Designing a minibinder against the phosphohistidine phosphatase SixA

The target is SixA from Zooshikella: MKIMIMRHGEAEATALSDGQRPLTEEGINEVTQVAELVAEEYVVSKIIASPLLRAQQTASLMATGLNLPAVDTLTELAPEHKPESVLKALASEEAEVLLLVSHMPLVDQLAGWLLEGSRMSPIAFPTATVAVLHTDHLAAGVAELERVFLAPS

The starting binder is: LLYHRLYRRLLYEAYEIFLELYEASGGKDEDAYAVMRATWDYDPNNPKTFENFLKAVEKYLEKHQ

Structure prediction before any mutation:
């Protein structure tokens, strides 16, 4: 299977609440461009996103660019959760190519956990970054880094 | 694009402490929350984001001598 770990696009600094901070215009542009790059190399089976607005907007833009009809929501992808909670929640997931949309520090911790059994990934996660991991199992240290997509400057 | 293992180590060790403080307060410790939010916003391409994290920690320590 392939697990794609994505950090949401650039978000506004202020809103009525943190969970309601929307993407900036630049964040929308970042994600739209990354979606085009991913679509050139991959067919994504399913998108699951954090419930926070900036993640939902990122996932919606990705779904549009990847020709997917829907985005699923997983509360464990919110930023205060840990990699173990995410992997436990995904234990029954059967998608061939799964895109997860989440936040720092969780994206960094989850990628590091799957790649090296570490809470720090070997790669950086600027906004809109997608790390593509290849693995047969959702376990510590068994995944291989296949590809990284960065938003164009 | 500088990616510092030291910066992330400092961020994540502090984050774990402030998350515990925030949860122990029943979600009412707004100063701990400010540190958590600064961690969520960290960007290795933007040095200002690490500076904001340090300022949030300093503010917490000043108020909670």
């Amino acid at each position: 299977m392939k697990i794609m770990i994505m950090r949401h696009g650039e978000a506004e600094a202020t809103a009525l609440s943190d969970g309601q901070r929307p993407l900036t215009e630049e964040g929308i542009n970042e994600v739209t461009q990354v979606a085009e790059l991913v679509a050139e190399e991959y067919v994504v089976s399913k998108i699951i996103a954090s419930p926070l607005l900036r993640a939902q907007q990122t996932a919606s833009l990705m779904a549009t660019g990847l020709n997917l009809p829907a985005v699923d929501t997983l509360t464990e992808l919110a930023p205060e959760h840990k990699p173990e909670s995410v992997l436990k929640a995904l234990a029954s997931e059967e998608a061939e190519v799964l895109l997860l949309v989440s936040h720092m520090p969780l994206v960094d911790q989850l990628a590091g956990w799957l790649l090296e059994g570490s809470r720090m990934s070997p790669i950086a996660f600027p906004t809109a970054t997608v790390a593509v991991l290849h693995t047969d199992h959702l376990a510590a240290g068994v995944a291989e880094l296949e590809r990284v997509f960065l938003a164009p400057s | 694009l500088l990616y510092h293992r030291l910066y992330r180590r400092l961020l994540y060790e502090a984050y774990e402490i402030f998350l515990e403080l925030y949860e122990a307060s029943g979600g009412k410790d707004e100063d701990a929350y400010a540190v958590m939010r600064a961690t969520w916003d960290y960007d290795p391409n933007n040095p200002k984001t690490f500076e904001n994290f340090l300022k949030a920690v300093e503010k917490y320590l000043e108020k909670h001598q």

All structures here are computed rather than measured, as is every verdict on whether a change strengthens, weakens or preserves binding.

1. Q: Does the E16G, R37W variant gain or lose affinity relative to the starting binder, our first template? A: It is predicted to lose a great deal. In the template, E16 forms a salt bridge with target K82, while R37 pairs with target D18 and hydrogen-bonds to the backbone of target A13. The variant cannot be placed reliably, perhaps because both charge pairs are removed.

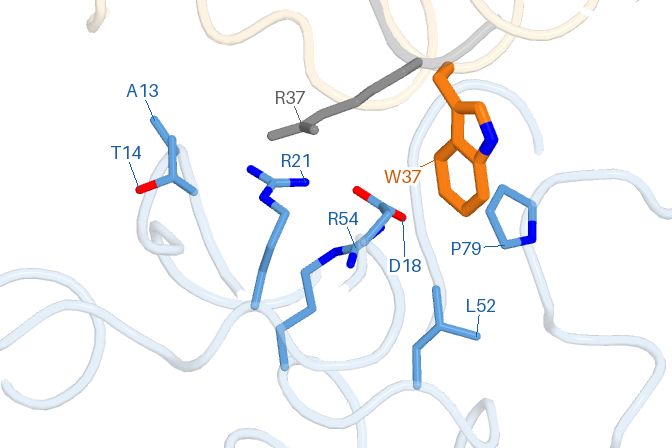
R37W beside target A13, D18 and R21, with the old side chain gray, the new one orange and target residues blue. Throughout, dashed lines are the polar contacts of just the one model drawn; some don't hold up in repeat predictions, and the text doesn't count them.

2. Q: Is the R37V, D41A variant expected to gain or lose affinity? A: It is expected to lose, and heavily. Binder R37 lies against target R21 despite their like charges, and binder D41 forms a salt bridge with that same arginine. Small nonpolar side chains offer no charge pairing, which may be why no convincing complex emerges.

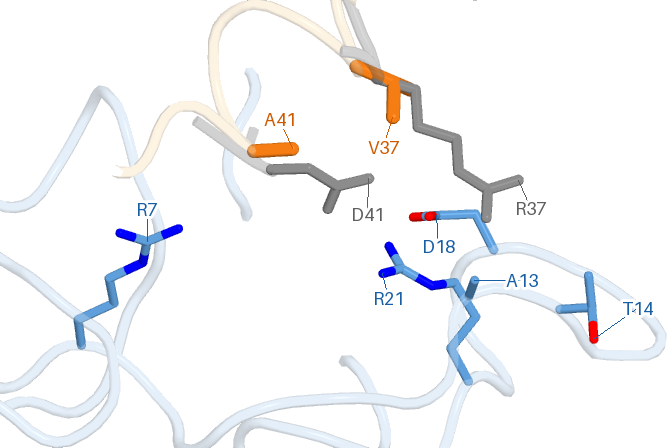
R37V and D41A, laid onto the template's pose, near target A13, D18 and R21.

3. Q: Do R8A and Y33F help or hurt binding? A: They hurt predicted binding. Binder R8 makes a salt bridge to target D108, rests on target M120 and hydrogen-bonds to the target's S121 backbone. Alanine only grazes M120. Binder F33 sits more fully against target D18 than the tyrosine does, apparently without making up the loss.

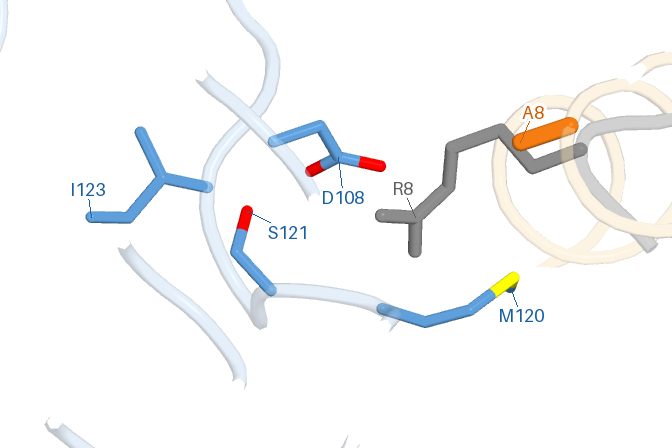
R8A with target D108, M120 and S121.

4. Q: Does affinity rise or fall with Y3F and R37K? A: Computed affinity falls sharply, and the binder's placement becomes uncertain. Binder Y3 has no lasting contact with the target, so suspicion rests on R37K. Lysine keeps the charge but may not reproduce the arginine's contacts with target A13, D18 and R21.

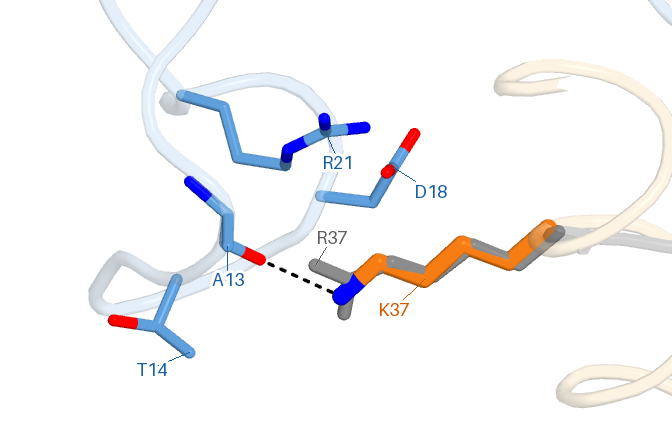
R37K with target A13, D18 and R21.

5. Q: Should we expect the L19K, W40Y variant to gain or lose affinity? A: Expect a gain, and this variant becomes the template. Where binder L19 merely brushes target E80, K19 lies against it and hydrogen-bonds to its backbone, plausibly a better match for a polar, acidic spot. Binder Y40 keeps the tryptophan's backbone hydrogen bond to target R7 and its contact with target P79, while trading target D18 for P105. Elsewhere, binder Y33 gains a hydrogen bond to target D18, and binder Y15 loses one to the target's P79 backbone. Either change could be responsible.

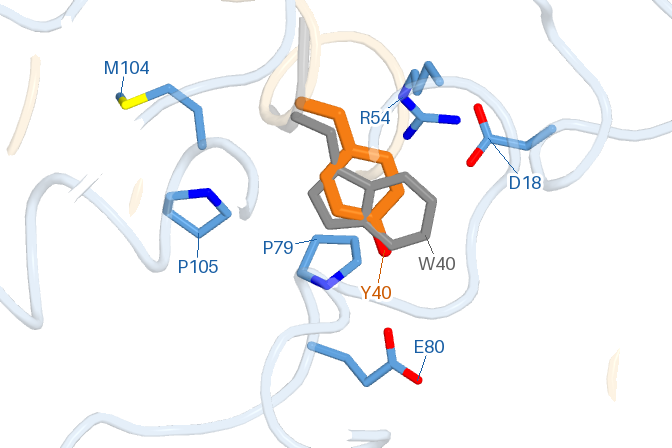
W40Y among target D18, P79 and P105.

6. Q: Do R8Q and Y12L help or hurt? A: They hurt modelled binding badly. Binder Q8 still hydrogen-bonds to target D108 and S121, but cannot form the salt bridge. Binder Y12 spreads over target M104, P105, D108, Q109 and M120 and hydrogen-bonds to D108, whereas leucine reaches only P105 and M120. Both changes probably loosen the hold on that aspartate.

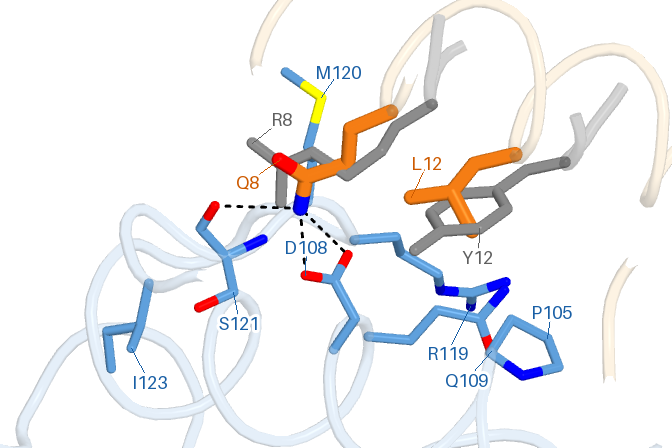
Y12L and R8Q with target P105, D108, M120 and S121.

7. Q: Does the K19R, D43L variant gain or lose affinity against the template? A: It shows a large predicted loss, with no dependable pose. Arginine may fit poorly where binder K19 bonds to the target's E80 backbone, or leucine may disturb the binder loop, where D43 only skims target R7 and P126. The contacts cannot settle this.

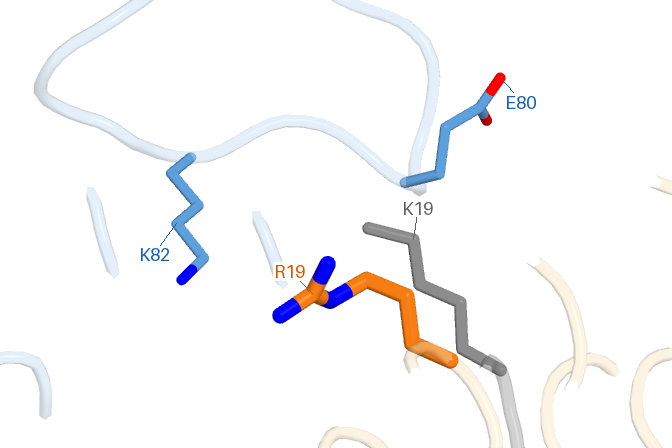
K19R near target E80 and K82.

8. Q: Is a gain or a loss of affinity predicted with T39V and D43T? A: A gain is predicted, and both changes join the template. Binder residue 39 rests on target P105 before and after, and binder residue 43 stays at the fringe of target R7 and P126. The contacts therefore do not explain the gain, though nonpolar valine may suit the proline ring better.

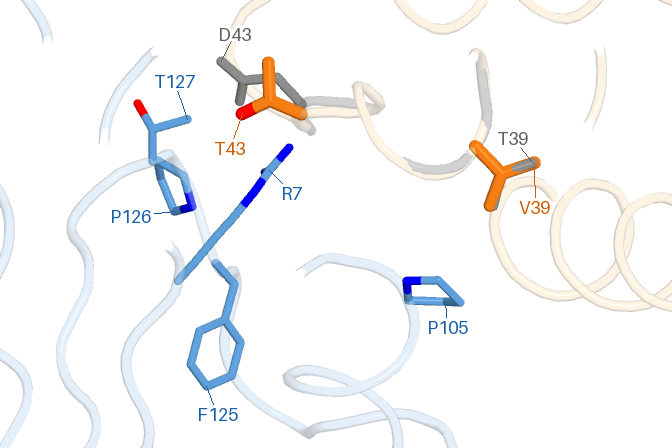
T39V and D43T with target R7, P105 and P126.

9. Q: Is binding helped or hurt by R5L and Y12F? A: It is predicted to suffer greatly. Binder F12 retains the tyrosine's packing but lacks the hydroxyl that bonds to target D108. Binder L5 gives up the arginine's contact with target M120. Ring packing alone may be insufficient at position 12, although R5L could share the blame.

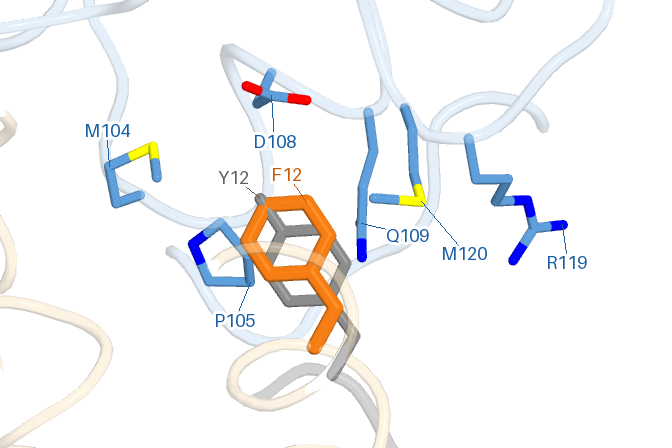
Y12F among target M104, P105, D108 and Q109.

10. Q: Does the Y3F, Y12R variant lose or gain affinity? A: It loses much of its computed affinity. Binder position 3 still makes no steady contact. Binder R12 leaves the tyrosine's site around target P105 and D108 to lie against target R119, and binder E16 loses its bridge to target K82. A positive charge does not automatically find a nearby acid.

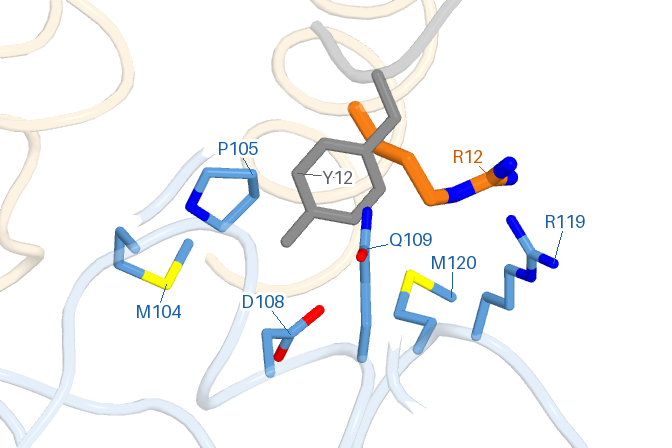
Y12R with target P105, D108 and R119.

11. Q: Is the R8E, Y15W variant predicted to bind more or less tightly? A: It is predicted to bind far less tightly, and no trustworthy pose is found. R8E puts an acid where the arginine pairs with target D108, so repulsion is a reasonable explanation. The larger ring at binder position 15, where tyrosine leans on target E80, may add to the trouble.

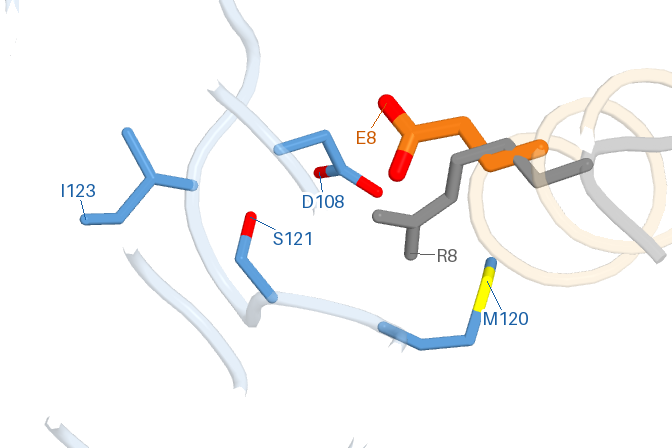
R8E beside target D108, M120 and S121.

12. Q: Do L21A and R37E help or hurt binding? A: Neither, by prediction, so the template stays. Binder position 21 makes no stable contact either way. Binder R37 bonds to the target's A13 backbone and sits near the like charge of target R21, whereas E37 forms salt bridges with target R7 and R21. The binder adopts a different pose, so these bridges may offset what the old arrangement provides.

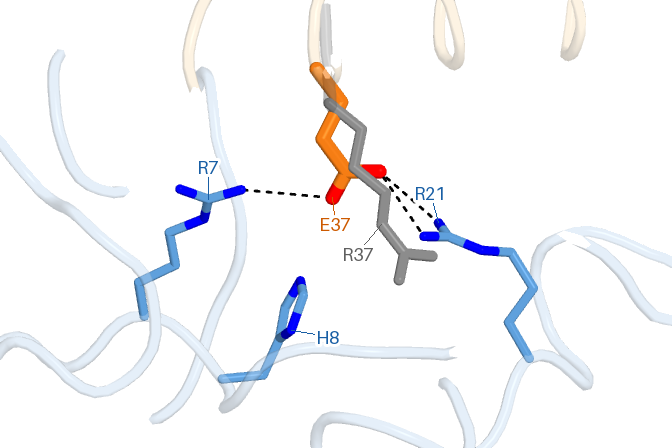
R37E with target R7 and R21, the old binder laid onto the new pose.

13. Q: Does affinity rise or fall with E16Q and T43Y? A: Modelled affinity drops steeply, and the complex is too uncertain to read. Neutral glutamine cannot keep binder E16's salt bridge to target K82. Tyrosine may also be too bulky where binder T43 lightly meets target R7 and P126.

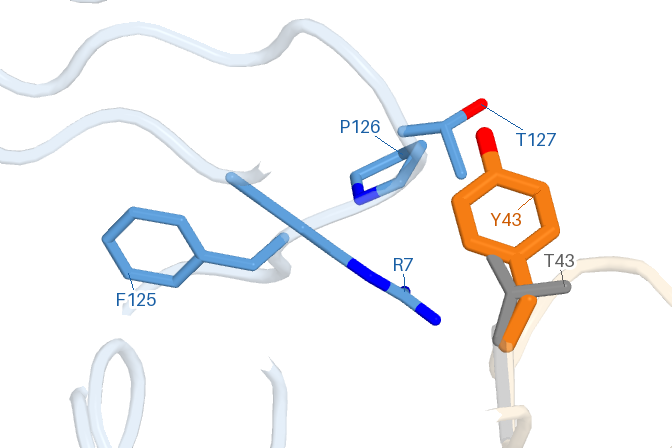
T43Y, laid onto the template's pose, near target R7 and P126.

14. Q: Should the R8Y, Y40A variant gain or lose affinity? A: A large loss is expected. The changes remove binder R8's charge pairing with target D108 and the binder ring that covers target P79 and P105. Weakening separate patches at once may explain why the variant finds no clear pose.

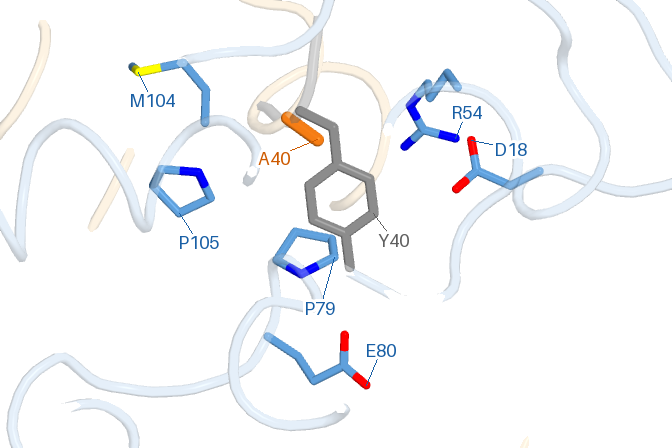
Y40A, laid onto the template's pose, near target P79 and P105.

15. Q: Do E16R and N45D help or hurt? A: They hurt computed binding. Binder R16 loses the glutamate's bridge to target K82, whose positive charge presumably repels it, and binder K19 loses its bond to the target's E80 backbone. Binder D45 meets target P126 more closely than the asparagine does, seemingly too little to compensate.

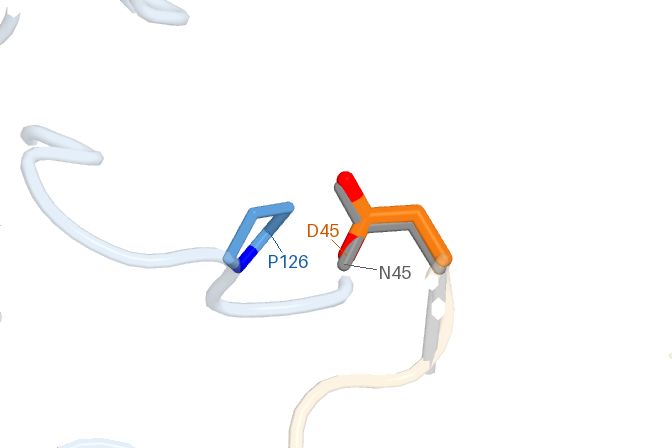
N45D beside target P126.

16. Q: Does the R8S, R37K variant gain or lose affinity? A: It is predicted to lose heavily, with no well-defined placement. Serine is short and uncharged, an unlikely substitute for binder R8 against target D108 and M120. R37K again accompanies a large loss, perhaps by disturbing contacts with target A13 and R21, but its own share remains unknown.

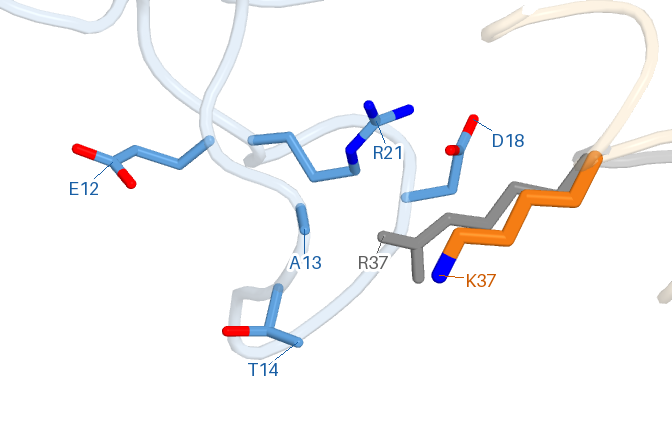
R37K near target A13, T14, D18 and R21.

17. Q: Are R9V and D41E predicted to raise or lower affinity? A: They are expected to lower it. Binder position 9 still touches target M120, and binder E41 keeps the bridge to target R21. Binder Y15 leaves target E80, while binder Y12 picks up target M120. These small shifts do not clearly explain the loss.

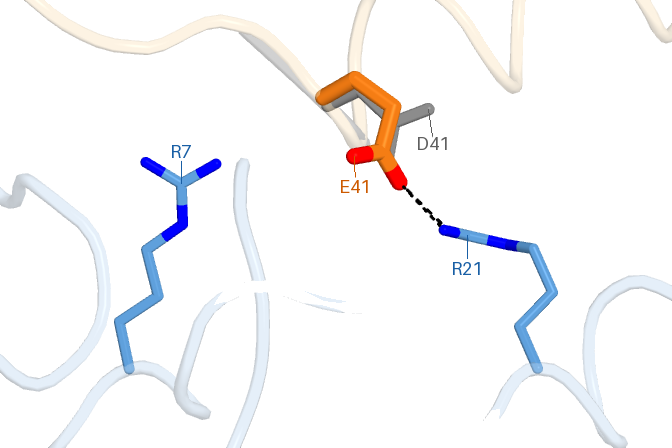
D41E with target R7 and R21.

18. Q: Is binding helped or hurt by K19E and R37E? A: Predicted binding is badly hurt. Binder E19 loses the lysine's bond to the target's E80 backbone, and binder E37 bridges to target R21 in an altered pose. Since R37E is tolerated alongside L21A, the likelier culprit is K19E, which brings an acid toward an acid.

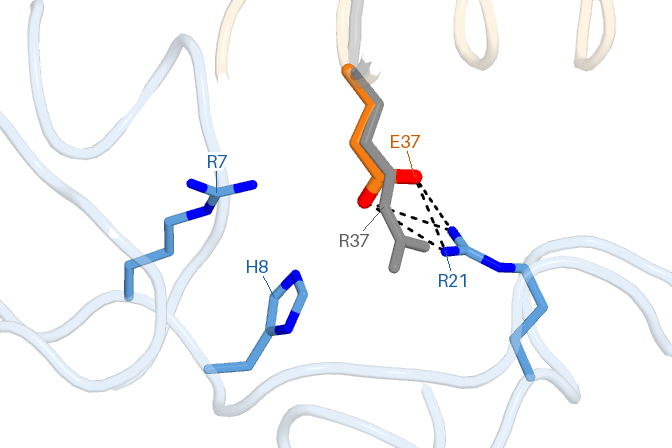
R37E near target R7, H8 and R21, the old binder laid onto the new pose.

19. Q: Does the Y12E, Y42S variant gain or lose affinity? A: Its computed affinity falls greatly, and it cannot be positioned reliably. Y12E removes the ring that covers target M104 and P105 and sets a negative charge near target D108. Binder Y42 bonds to target R7 through its own backbone, which serine could also do, so Y12E is the stronger suspect.

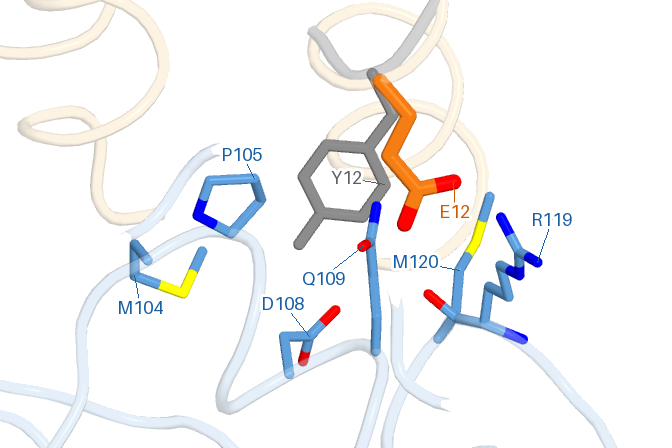
Y12E, laid onto the template's pose, among target M104, P105 and D108.

The best design carries L19K, T39V, W40Y and D43T. Its interface is modelled with confidence, and it is predicted to bind far better than the start: LLYHRLYRRLLYEAYEIFKELYEASGGKDEDAYAVMRAVYDYTPNNPKTFENFLKAVEKYLEKHQ

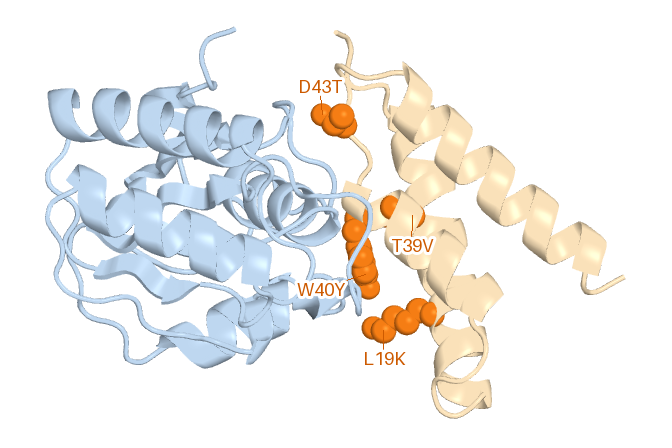
The final complex, with the target pale blue, the binder pale orange and side chains that differ from the start as orange spheres.

On the binder's first helix, the predictions favor arginine at 8 and tyrosine at 12, which together hold target D108 and cover nearby M104, P105 and M120. They also favor an acid at binder 16 for target K82 and lysine at binder 19 for the target's E80 backbone.

On the second helix and the following loop, they favor binder V39 and Y40 against the target's prolines, binder D41 opposite target R21, and a backbone placed to bond with target R7. Binder position 37 suits arginine in this pose, with glutamate tolerated in another.

Because the changes come in pairs, each preference is an inference. Overall, the predictions argue against removing the charge at binder 8 or 16, reversing it at 8, 16 or 19, giving up the ring or hydroxyl at 12, and adding bulk at 43.